Engineer: This site on a WG repeat-containing protein from the Bacteroidota/Chlorobiota group mixes greasy side chains with charged loops. How does a binder cover the former while satisfying the latter?

The target is: MKKLSFGIIIIFLISACSSKNENYLIKFYEGEFDEIGVPSGYLSSKGDTIIPIGKYFYCYTDTIRNFGMVIEQGTGKILGIDQNGTELYQVFNYDNGPDYVKSGLFRIIKQGKIGYADSNGKIVIQPRFNCAHPFKEDLAKVSDNCETIQDGEHSIWKSDNWYHITKNGIRVDK

The starting minibinder, of 82 residues, is: MVLELAMKLEFLGYSVFASKFKENGKDRYLLGIAAMDSPYWNEAIMYGNEELFDVFKYFDTSEEAKEFLQDYLAEKEAEAAQ

The two are predicted to dock like this:
């Protein structure tokens, strides 16, 4: 019943002599185990509630030391959050989940533009592209102007203005 | 109790993933444990890549999963006492 009891808080305070990474979030939920349909939230390393249960539809990340992912209520958008519980950007949705890390980067969306972040959630390539493919062998195919069209059961991007960028966001072809 | 065990392991540097799900109408339980100082822990935790976990183990009952977690914690506490 008292999963977040003072005993847990006391244990953290007594053991708070660790010098490593004391600012992190840990996932908690109403049950003993995470499961579909069980609301969850995040506690700080000190046992304080940072994200109350029910704020998000789903919490992907069990431990947030730099970056974690959650699903926004009502929209299904995947959001990146930091260790303070601050929303950073939307994570690109691919294959019914968060975008994969390729060449150390994954796609993010901010104000309708696509950029790239590293696995710690740091923006490496500022969101500026209309369409952006995942990296492959340290290059990504992107466009400043494209449209989404239906191709059978899938959507594809169409553009006359594709080009490639490096992991630093520098164009390498014309 | 799982949360308390997980928080103790988190303090020792291990991230814990504890899940319950249905398989063929029966409850099943999954524990995933990965060291946070591993170069792969972000990928192990974020994307559920079981090859990157130190522990990725299924159980038929919650009691079995909790017992495993208790034993794992005891082992790590003993290691940290050195």
């Amino acid at each position: 019943m008292k999963k977040l009891s003072f005993g847990i808080i006391i244990i953290f305070l007594i053991s708070a002599c660790s010098s490593k990474n004391e600012n992190y979030l840990i996932k908690f939920y109403e049950g003993e185990f995470d499961e579909i349909g069980v609301p969850s939230g995040y506690l700080s390393s000190k046992g304080d509630t940072i994200i109350p249960i029910g704020k998000y539809f789903y919490c992907y990340t069990d431990t947030i030391r730099n970056f974690g992912m959650v699903i926004e209520q009502g929209t299904g958008k995947i959001l990146g959050i930091d260790q303070n519980g601050t929303e950073l950007y939307q994570v690109f949705n691919y294959d019914n989940g968060p975008d994969y890390v390729k060449s150390g980067l994954f796609r993010i969306i901010k104000q309708g533009k696509i950029g790239y972040a590293d696995s710690n959630g740091k923006i490496v390539i500022q969101p500026r592209f209309n369409c952006a493919h995942p990296f492959k062998e340290d290059l990504a195919k992107v466009s400043d102007n494209c449209e989404t069209i239906q191709d059978g059961e899938h959507s594809i991007w169409k553009s006359d203005n594709w080009y490639h960028i490096t992991k630093n966001g520098i164009r390498v072809d014309k | 109790m799982v949360l308390e065990l997980a928080m103790k392991l988190e303090f020792l540097g291990y991230s814990v993933f504890a899940s319950k799900f249905k398989e063929n109408g029966k409850d099943r339980y999954l524990l995933g444990i990965a060291a946070m100082d591993s170069p792969y822990w972000n990928e192990a935790i974020m994307y559920g890549n079981e090859e990157l976990f130190d522990v990725f183990k299924y159980f038929d009952t919650s009691e079995e999963a909790k017992e495993f977690l208790q034993d794992y914690l005891a082992e790590k506490e003993a290691e940290a006492a050195q």

Analyst: We can compare edits to the binder. Every structure and outcome here is computed, and none is measured.

Engineer: The binder's Ala6 has no stable contact, while its Phe17 and Met36 rest against target Asp62 and Arg65, respectively. What does A6F/F17Y/M36Y do to the predicted strength of the complex?

Analyst: Weakens it greatly. No reliable pose emerges, so contacts cannot explain which larger side chain is responsible.

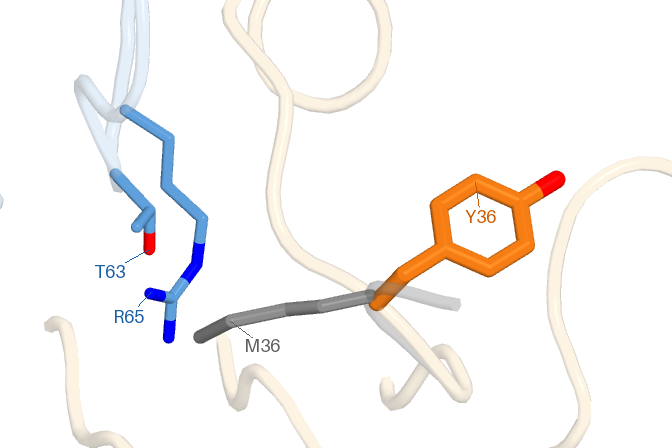
M36Y laid onto the earlier pose near target Thr63 and Arg65, with the old side chain gray, the new orange and target residues blue. These views use one predicted model apiece and draw its polar contacts as dashes; a bond that most other predictions lack is treated as absent in the text.

Engineer: Binder Phe11 lies against target Ala16, and binder Trp41 grazes target Thr63. Does F11K/W41F push predicted affinity up or down?

Analyst: Up, and both edits carry forward. Lys11, in the binder's first helix, makes only glancing contacts, while Phe41, in its second, settles against target Thr63 and Arg65. The smaller ring may fit better, though neither edit is isolated.

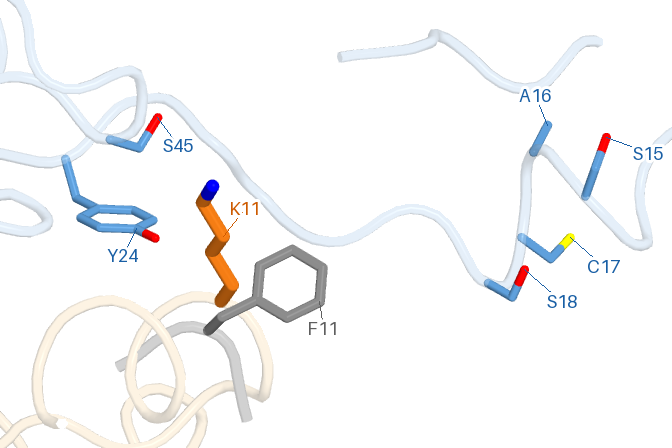
F11K near target Ala16, Tyr24 and Ser45.

Engineer: Binder Ala18 touches target Phe33 and pairs backbones with target Asp34; binder Met46 covers target Phe67 and Met69. Does K11E/A18P/M46P, which also replaces that glancing lysine, reduce modelled binding?

Analyst: Yes, it reduces it against the best design so far. The pose shifts. Binder Pro18 keeps its contacts and binder Glu11 gains a backbone hydrogen bond to target Asn21, but position 46 disengages. Proline may disrupt the second helix as well as removing hydrophobic contact.

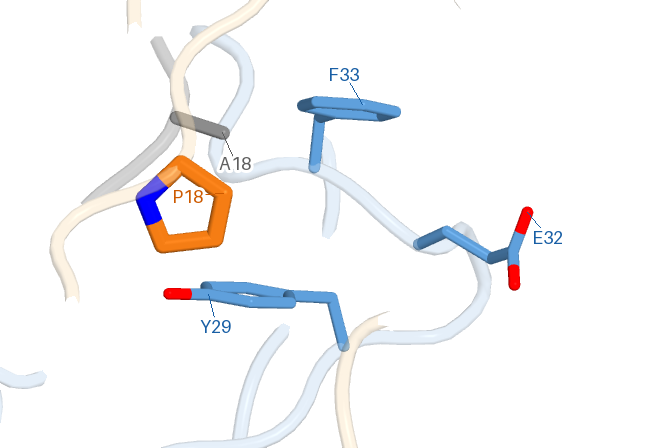
A18P beside target Tyr29, Glu32 and Phe33.

Engineer: Binder Val16 brushes target Asp62 and Thr63; binder Lys66 forms a salt bridge with target Glu32 and touches its Phe33. Is V16G/K66R a stronger binder in the predictions?

Analyst: No, it's a far weaker one. Arginine keeps the bridge but loses target Phe33, and the pose moves. Glycine may also loosen the binder's first strand.

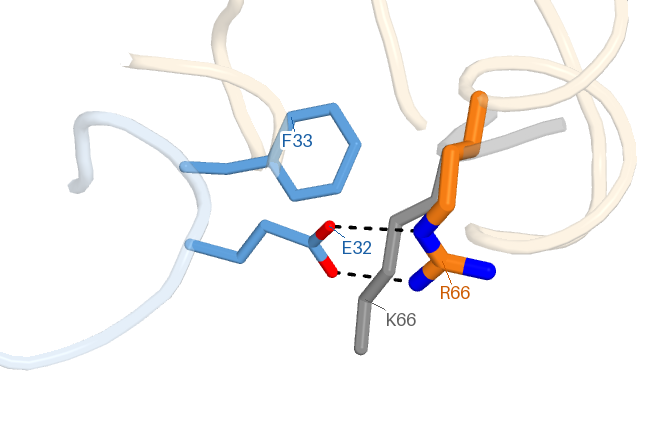
K66R with target Glu32 and Phe33.

Engineer: The binder's Lys20 and Tyr29 both contact target Phe33. The lysine also touches target Glu35 and pairs backbones with target Asp34. Weaker or stronger: the binder with K20L/Y29V?

Analyst: Far weaker, as predicted, with no dependable pose to explain it. Shortening both side chains might undo the packing around that ring.

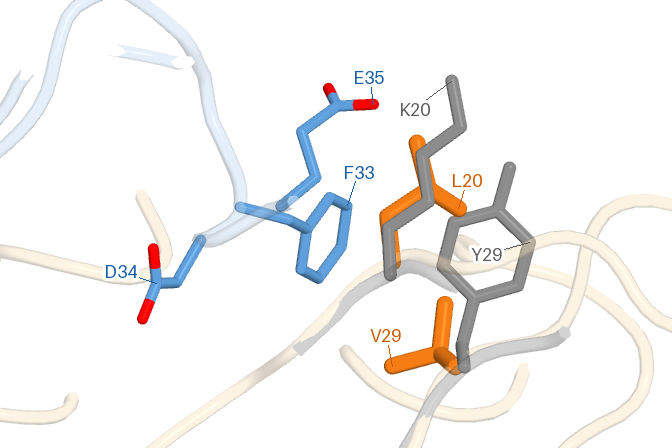
K20L/Y29V near target Phe33, Asp34 and Glu35.

Engineer: Binder Met7 leans on target Ile26, and binder Ser15 hydrogen-bonds to target Thr63. After M7N/S15Y, is the design expected to bind more or less avidly?

Analyst: Much less avidly, it seems, and its placement becomes uncertain. Asparagine may suit the greasy patch poorly, or tyrosine may crowd the serine's place, but no contacts settle it.

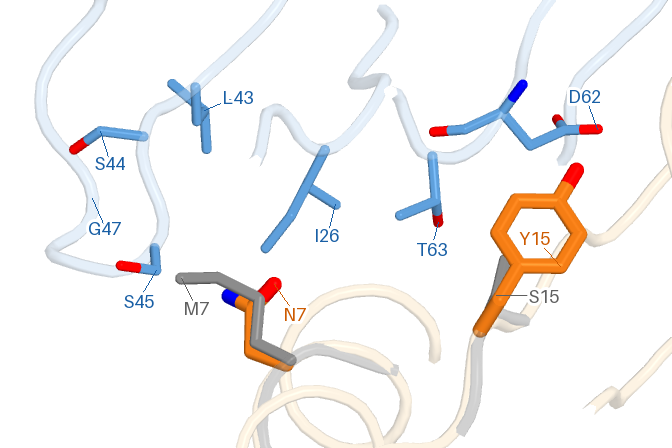
M7N/S15Y laid onto the earlier pose, near target Ile26, Leu43 and Thr63.

Engineer: Back to the binder's unengaged Ala6, and its Lys66 on target Glu32 and Phe33. What does A6R/K66I do to the modelled strength of the complex?

Analyst: Strengthens it greatly, giving the best design so far. Binder Arg6 hydrogen-bonds to the target's Lys27 backbone and Tyr29, while binder Ile66 keeps target Phe33 without the salt bridge. The binder's first two residues also gain backbone bonds to target Glu32. Arginine's reach plausibly anchors the first helix, although the gain belongs to the pair.

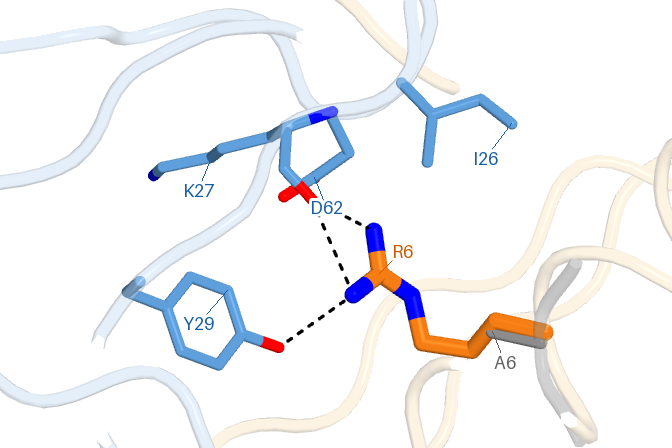
A6R among target Ile26, Lys27, Tyr29 and Asp62.

Engineer: Binder Glu10 contacts target Tyr24, Ile26 and Thr63; binder Phe17 meets target Asp62; binder Ser62 meets target Phe33. Does E10A/F17G/S62A move computed affinity up or down?

Analyst: Up, so all three are kept. Binder Ala10 retains target Tyr24, binder Gly17 hardly reaches target Asp62, and binder Ala62 stays on target Phe33. Less bulk may let neighbors settle, as binder Ser38 gains a backbone bond to target Arg65.

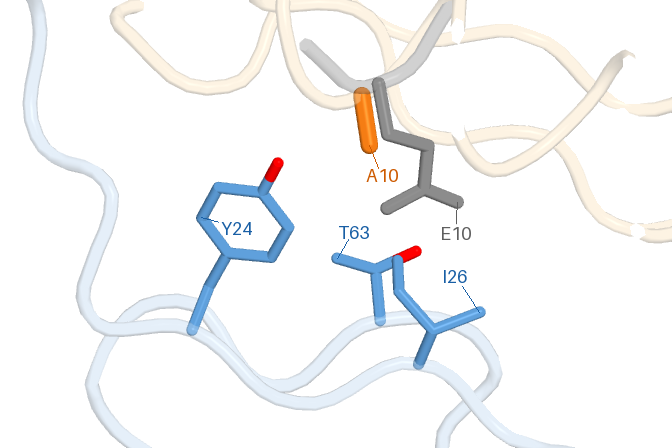
E10A with target Tyr24, Ile26 and Thr63.

Engineer: The binder's Tyr29 and Ala65 touch target Phe33. Binder Tyr47 bonds to the target's Asp99 backbone and rests on its Tyr100 and Val101. Does Y29F/Y47L/A65V reduce predicted binding?

Analyst: No, binding holds, though the edits aren't kept. Binder Phe29 and Val65 still meet the ring, and binder Leu47 retains only target Val101. Both tyrosine hydroxyls appear dispensable.

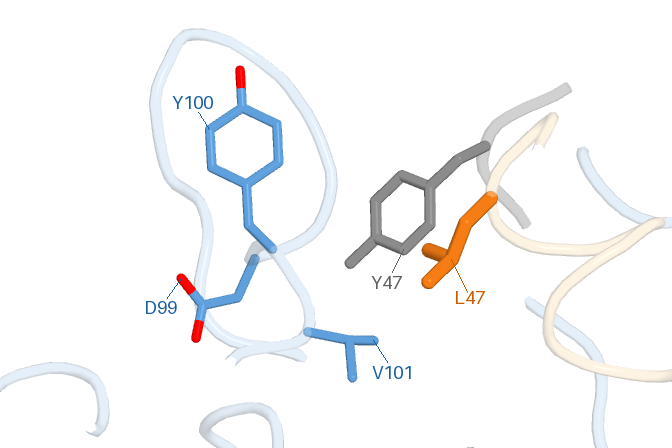
Y47L beside target Asp99, Tyr100 and Val101.

Engineer: Binder Arg6 bonds to target Lys27 and Tyr29, and binder Ser38 to target Arg65. Is R6Y/S38W expected to be a stronger binder?

Analyst: No, a much weaker one. The new tyrosine bonds to target Tyr29 and Glu32, and the tryptophan reaches target Phe67. However, the pose changes and the binder's first two residues lose their backbone bonds. The bulky rings may displace it.

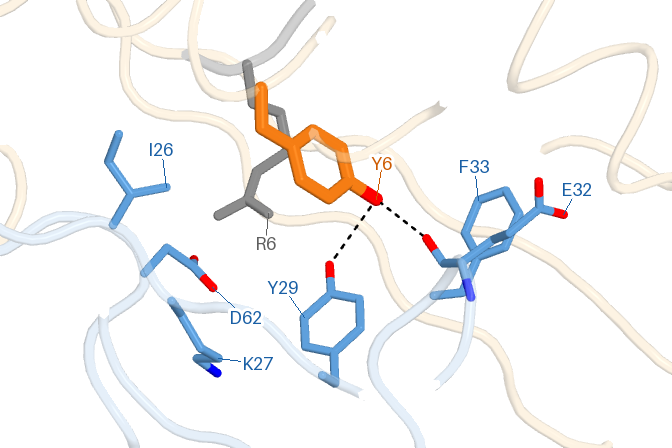
R6Y near target Lys27, Tyr29 and Glu32.

Engineer: Binder Lys11 now bonds through its backbone to target Tyr24, and binder Tyr29 touches target Phe33. Weaker or stronger with K11E/Y29Q?

Analyst: Neither, by prediction, and the best design so far stands. Both contacts survive, probably because a backbone bond tolerates charge reversal and glutamine is long enough to reach the ring.

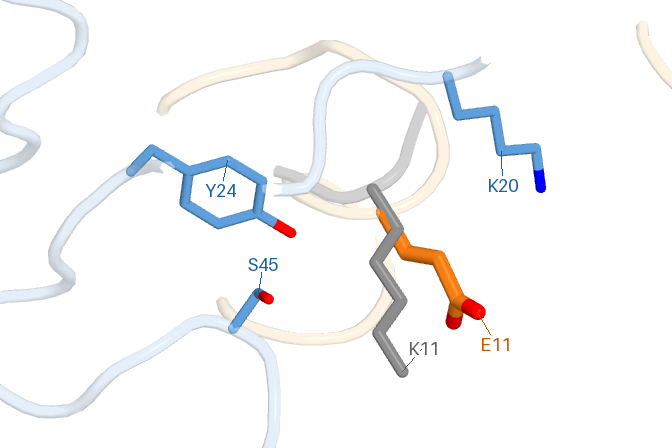
K11E with target Lys20, Tyr24 and Ser45.

Engineer: Binder Val2 sits on target Glu32 and Phe33, binder Ala10 sits on target Tyr24, and binder Gly17 skims target Asp62. After V2H/A10L/G17R, is modelled binding more or less avid?

Analyst: Less avid, it seems. Histidine keeps both neighbors, leucine adds target Ile26 and Thr63, and arginine forms a salt bridge with target Asp62. Yet the binder's Met1, Leu3 and Lys11 lose contacts, suggesting the added bulk unseats its first helix.

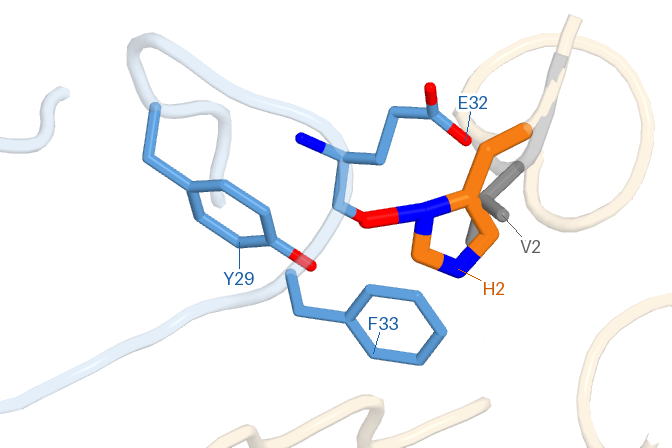
V2H beside target Tyr29, Glu32 and Phe33.

Engineer: Binder Arg6 holds target Lys27 and Tyr29, while binder Ala18 meets target Tyr29, Phe33 and Asp34. What does R6M/A18Y do to the computed strength of the complex?

Analyst: Weakens it. Binder Tyr18 keeps target Phe33 and Asp34 but loses the bond to target Tyr29, and methionine cannot replace arginine's hydrogen bonds. Those polar losses are a likely cause.

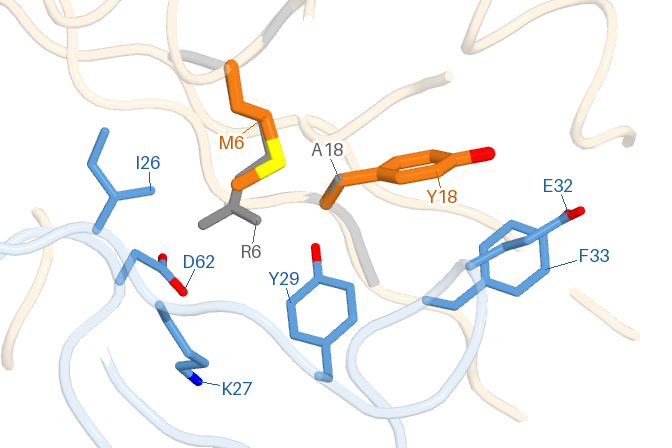
R6M/A18Y near target Lys27, Tyr29 and Phe33.

Engineer: Binder Ser15 bonds to target Thr63, and binder Tyr47 spans target Asp99 to Val101. I'd welcome your opinion on whether S15N/Y47P pushes predicted affinity up or down.

Analyst: Down. Asparagine touches target Thr63 without the hydrogen bond, proline makes no lasting contact, and two backbone bonds to target Arg65 disappear. Proline may distort the second helix, though either edit could be responsible.

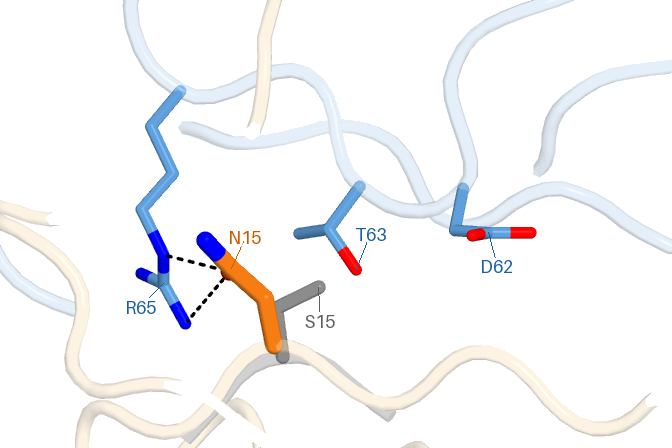
S15N with target Asp62, Thr63 and Arg65.

Engineer: Binder Ser19 touches target Asp34, and binder Tyr47 lies along the target's Asp99 loop. Does S19R/Y47N reduce expected binding?

Analyst: No, it holds, and neither edit is kept. Binder Arg19 pairs with target Asp62 but approaches the positive target Lys27, perhaps cancelling the benefit. Binder Asn47 still touches target Tyr100 and Val101 and bonds to the latter's backbone, so a ring seems optional.

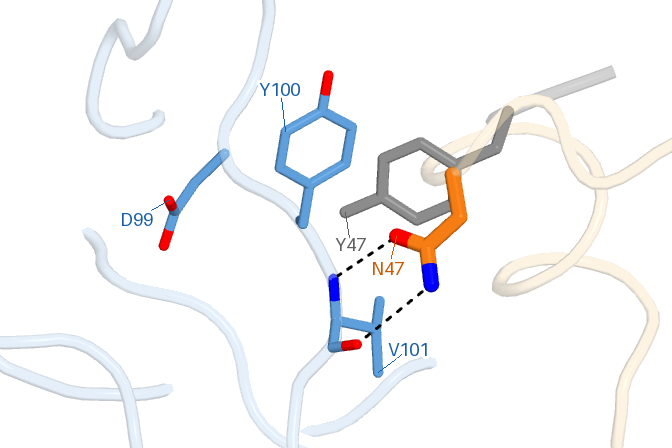
Y47N beside target Asp99, Tyr100 and Val101.

Engineer: Binder Val16 only grazes target Asp62 and Thr63, as binder Asp37 does target Arg65. Is V16I/D37N a stronger binder?

Analyst: No, it's predicted to bind about as well, and isn't carried forward. Both contacts remain marginal, which probably explains the tolerance for these conservative edits.

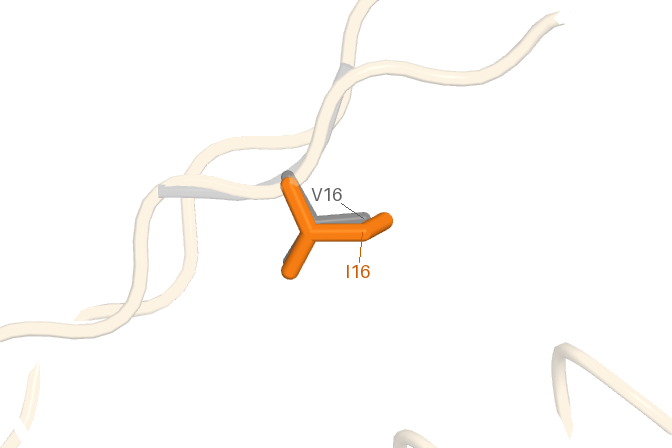
V16I, with no target residue near enough to draw.

Engineer: Binder Ser19 rests on target Asp34, and binder Ile45 on target Thr61. Weaker or stronger with S19H/I45E?

Analyst: Neither, as modelled. Both replacements keep those contacts and add hydrogen bonds to target Asp62, but the glutamate brings negative charge near that aspartate, possibly offsetting the gain.

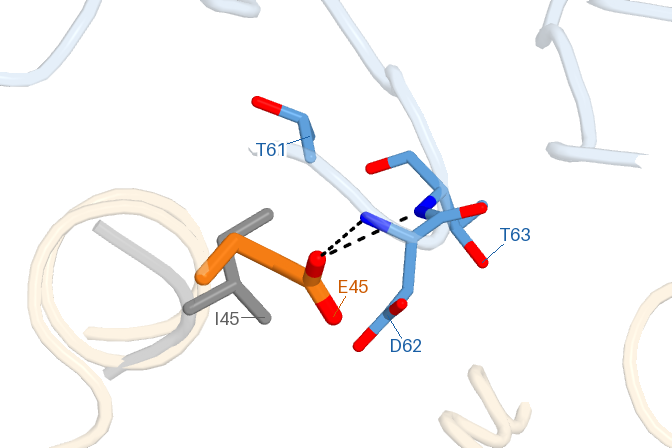
I45E near target Thr61, Asp62 and Thr63, with the old binder laid onto the new pose.

Engineer: Which design ranks best overall?

Analyst: The one carrying A6R/E10A/F11K/F17G/W41F/S62A/K66I. Its interface is confidently modelled, and its predicted binding is far better than the starting design's.

Its sequence is: MVLELRMKLAKLGYSVGASKFKENGKDRYLLGIAAMDSPYFNEAIMYGNEELFDVFKYFDTAEEAIEFLQDYLAEKEAEAAQ

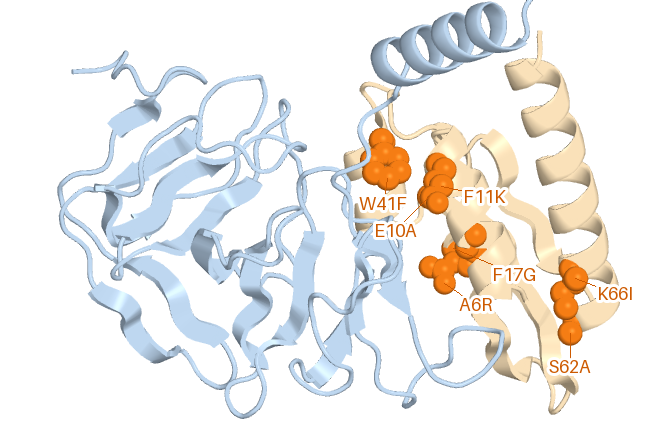
The final complex, with the target pale blue, the binder pale orange and side chains that differ from the start as orange spheres.

Engineer: What does this target want from a binder?

Analyst: The predictions favor surrounding target Phe33 with compact nonpolar side chains, the binder's Val2, Ala18, Ala62, Ala65 and Ile66, supported by longer ones at 20 and 29. Binder positions 18 and 20 also pair backbones with target Asp34.

Elsewhere on the binder, they favor Arg6 for hydrogen bonds to target Lys27 and Tyr29, small polar Ser15 and aromatic Phe41 at target Thr63, and hydrophobic Met46 over target Phe67 and Met69. Binder positions 10 and 17 do well small, while 11, 19 and 47 accept varied chemistry.

They disfavor proline in the second helix, glycine at 16, shortening 20 and 29 together, and bulk that gains contacts at the expense of backbone hydrogen bonds. Since every trial combines edits, each preference for a single position remains an inference.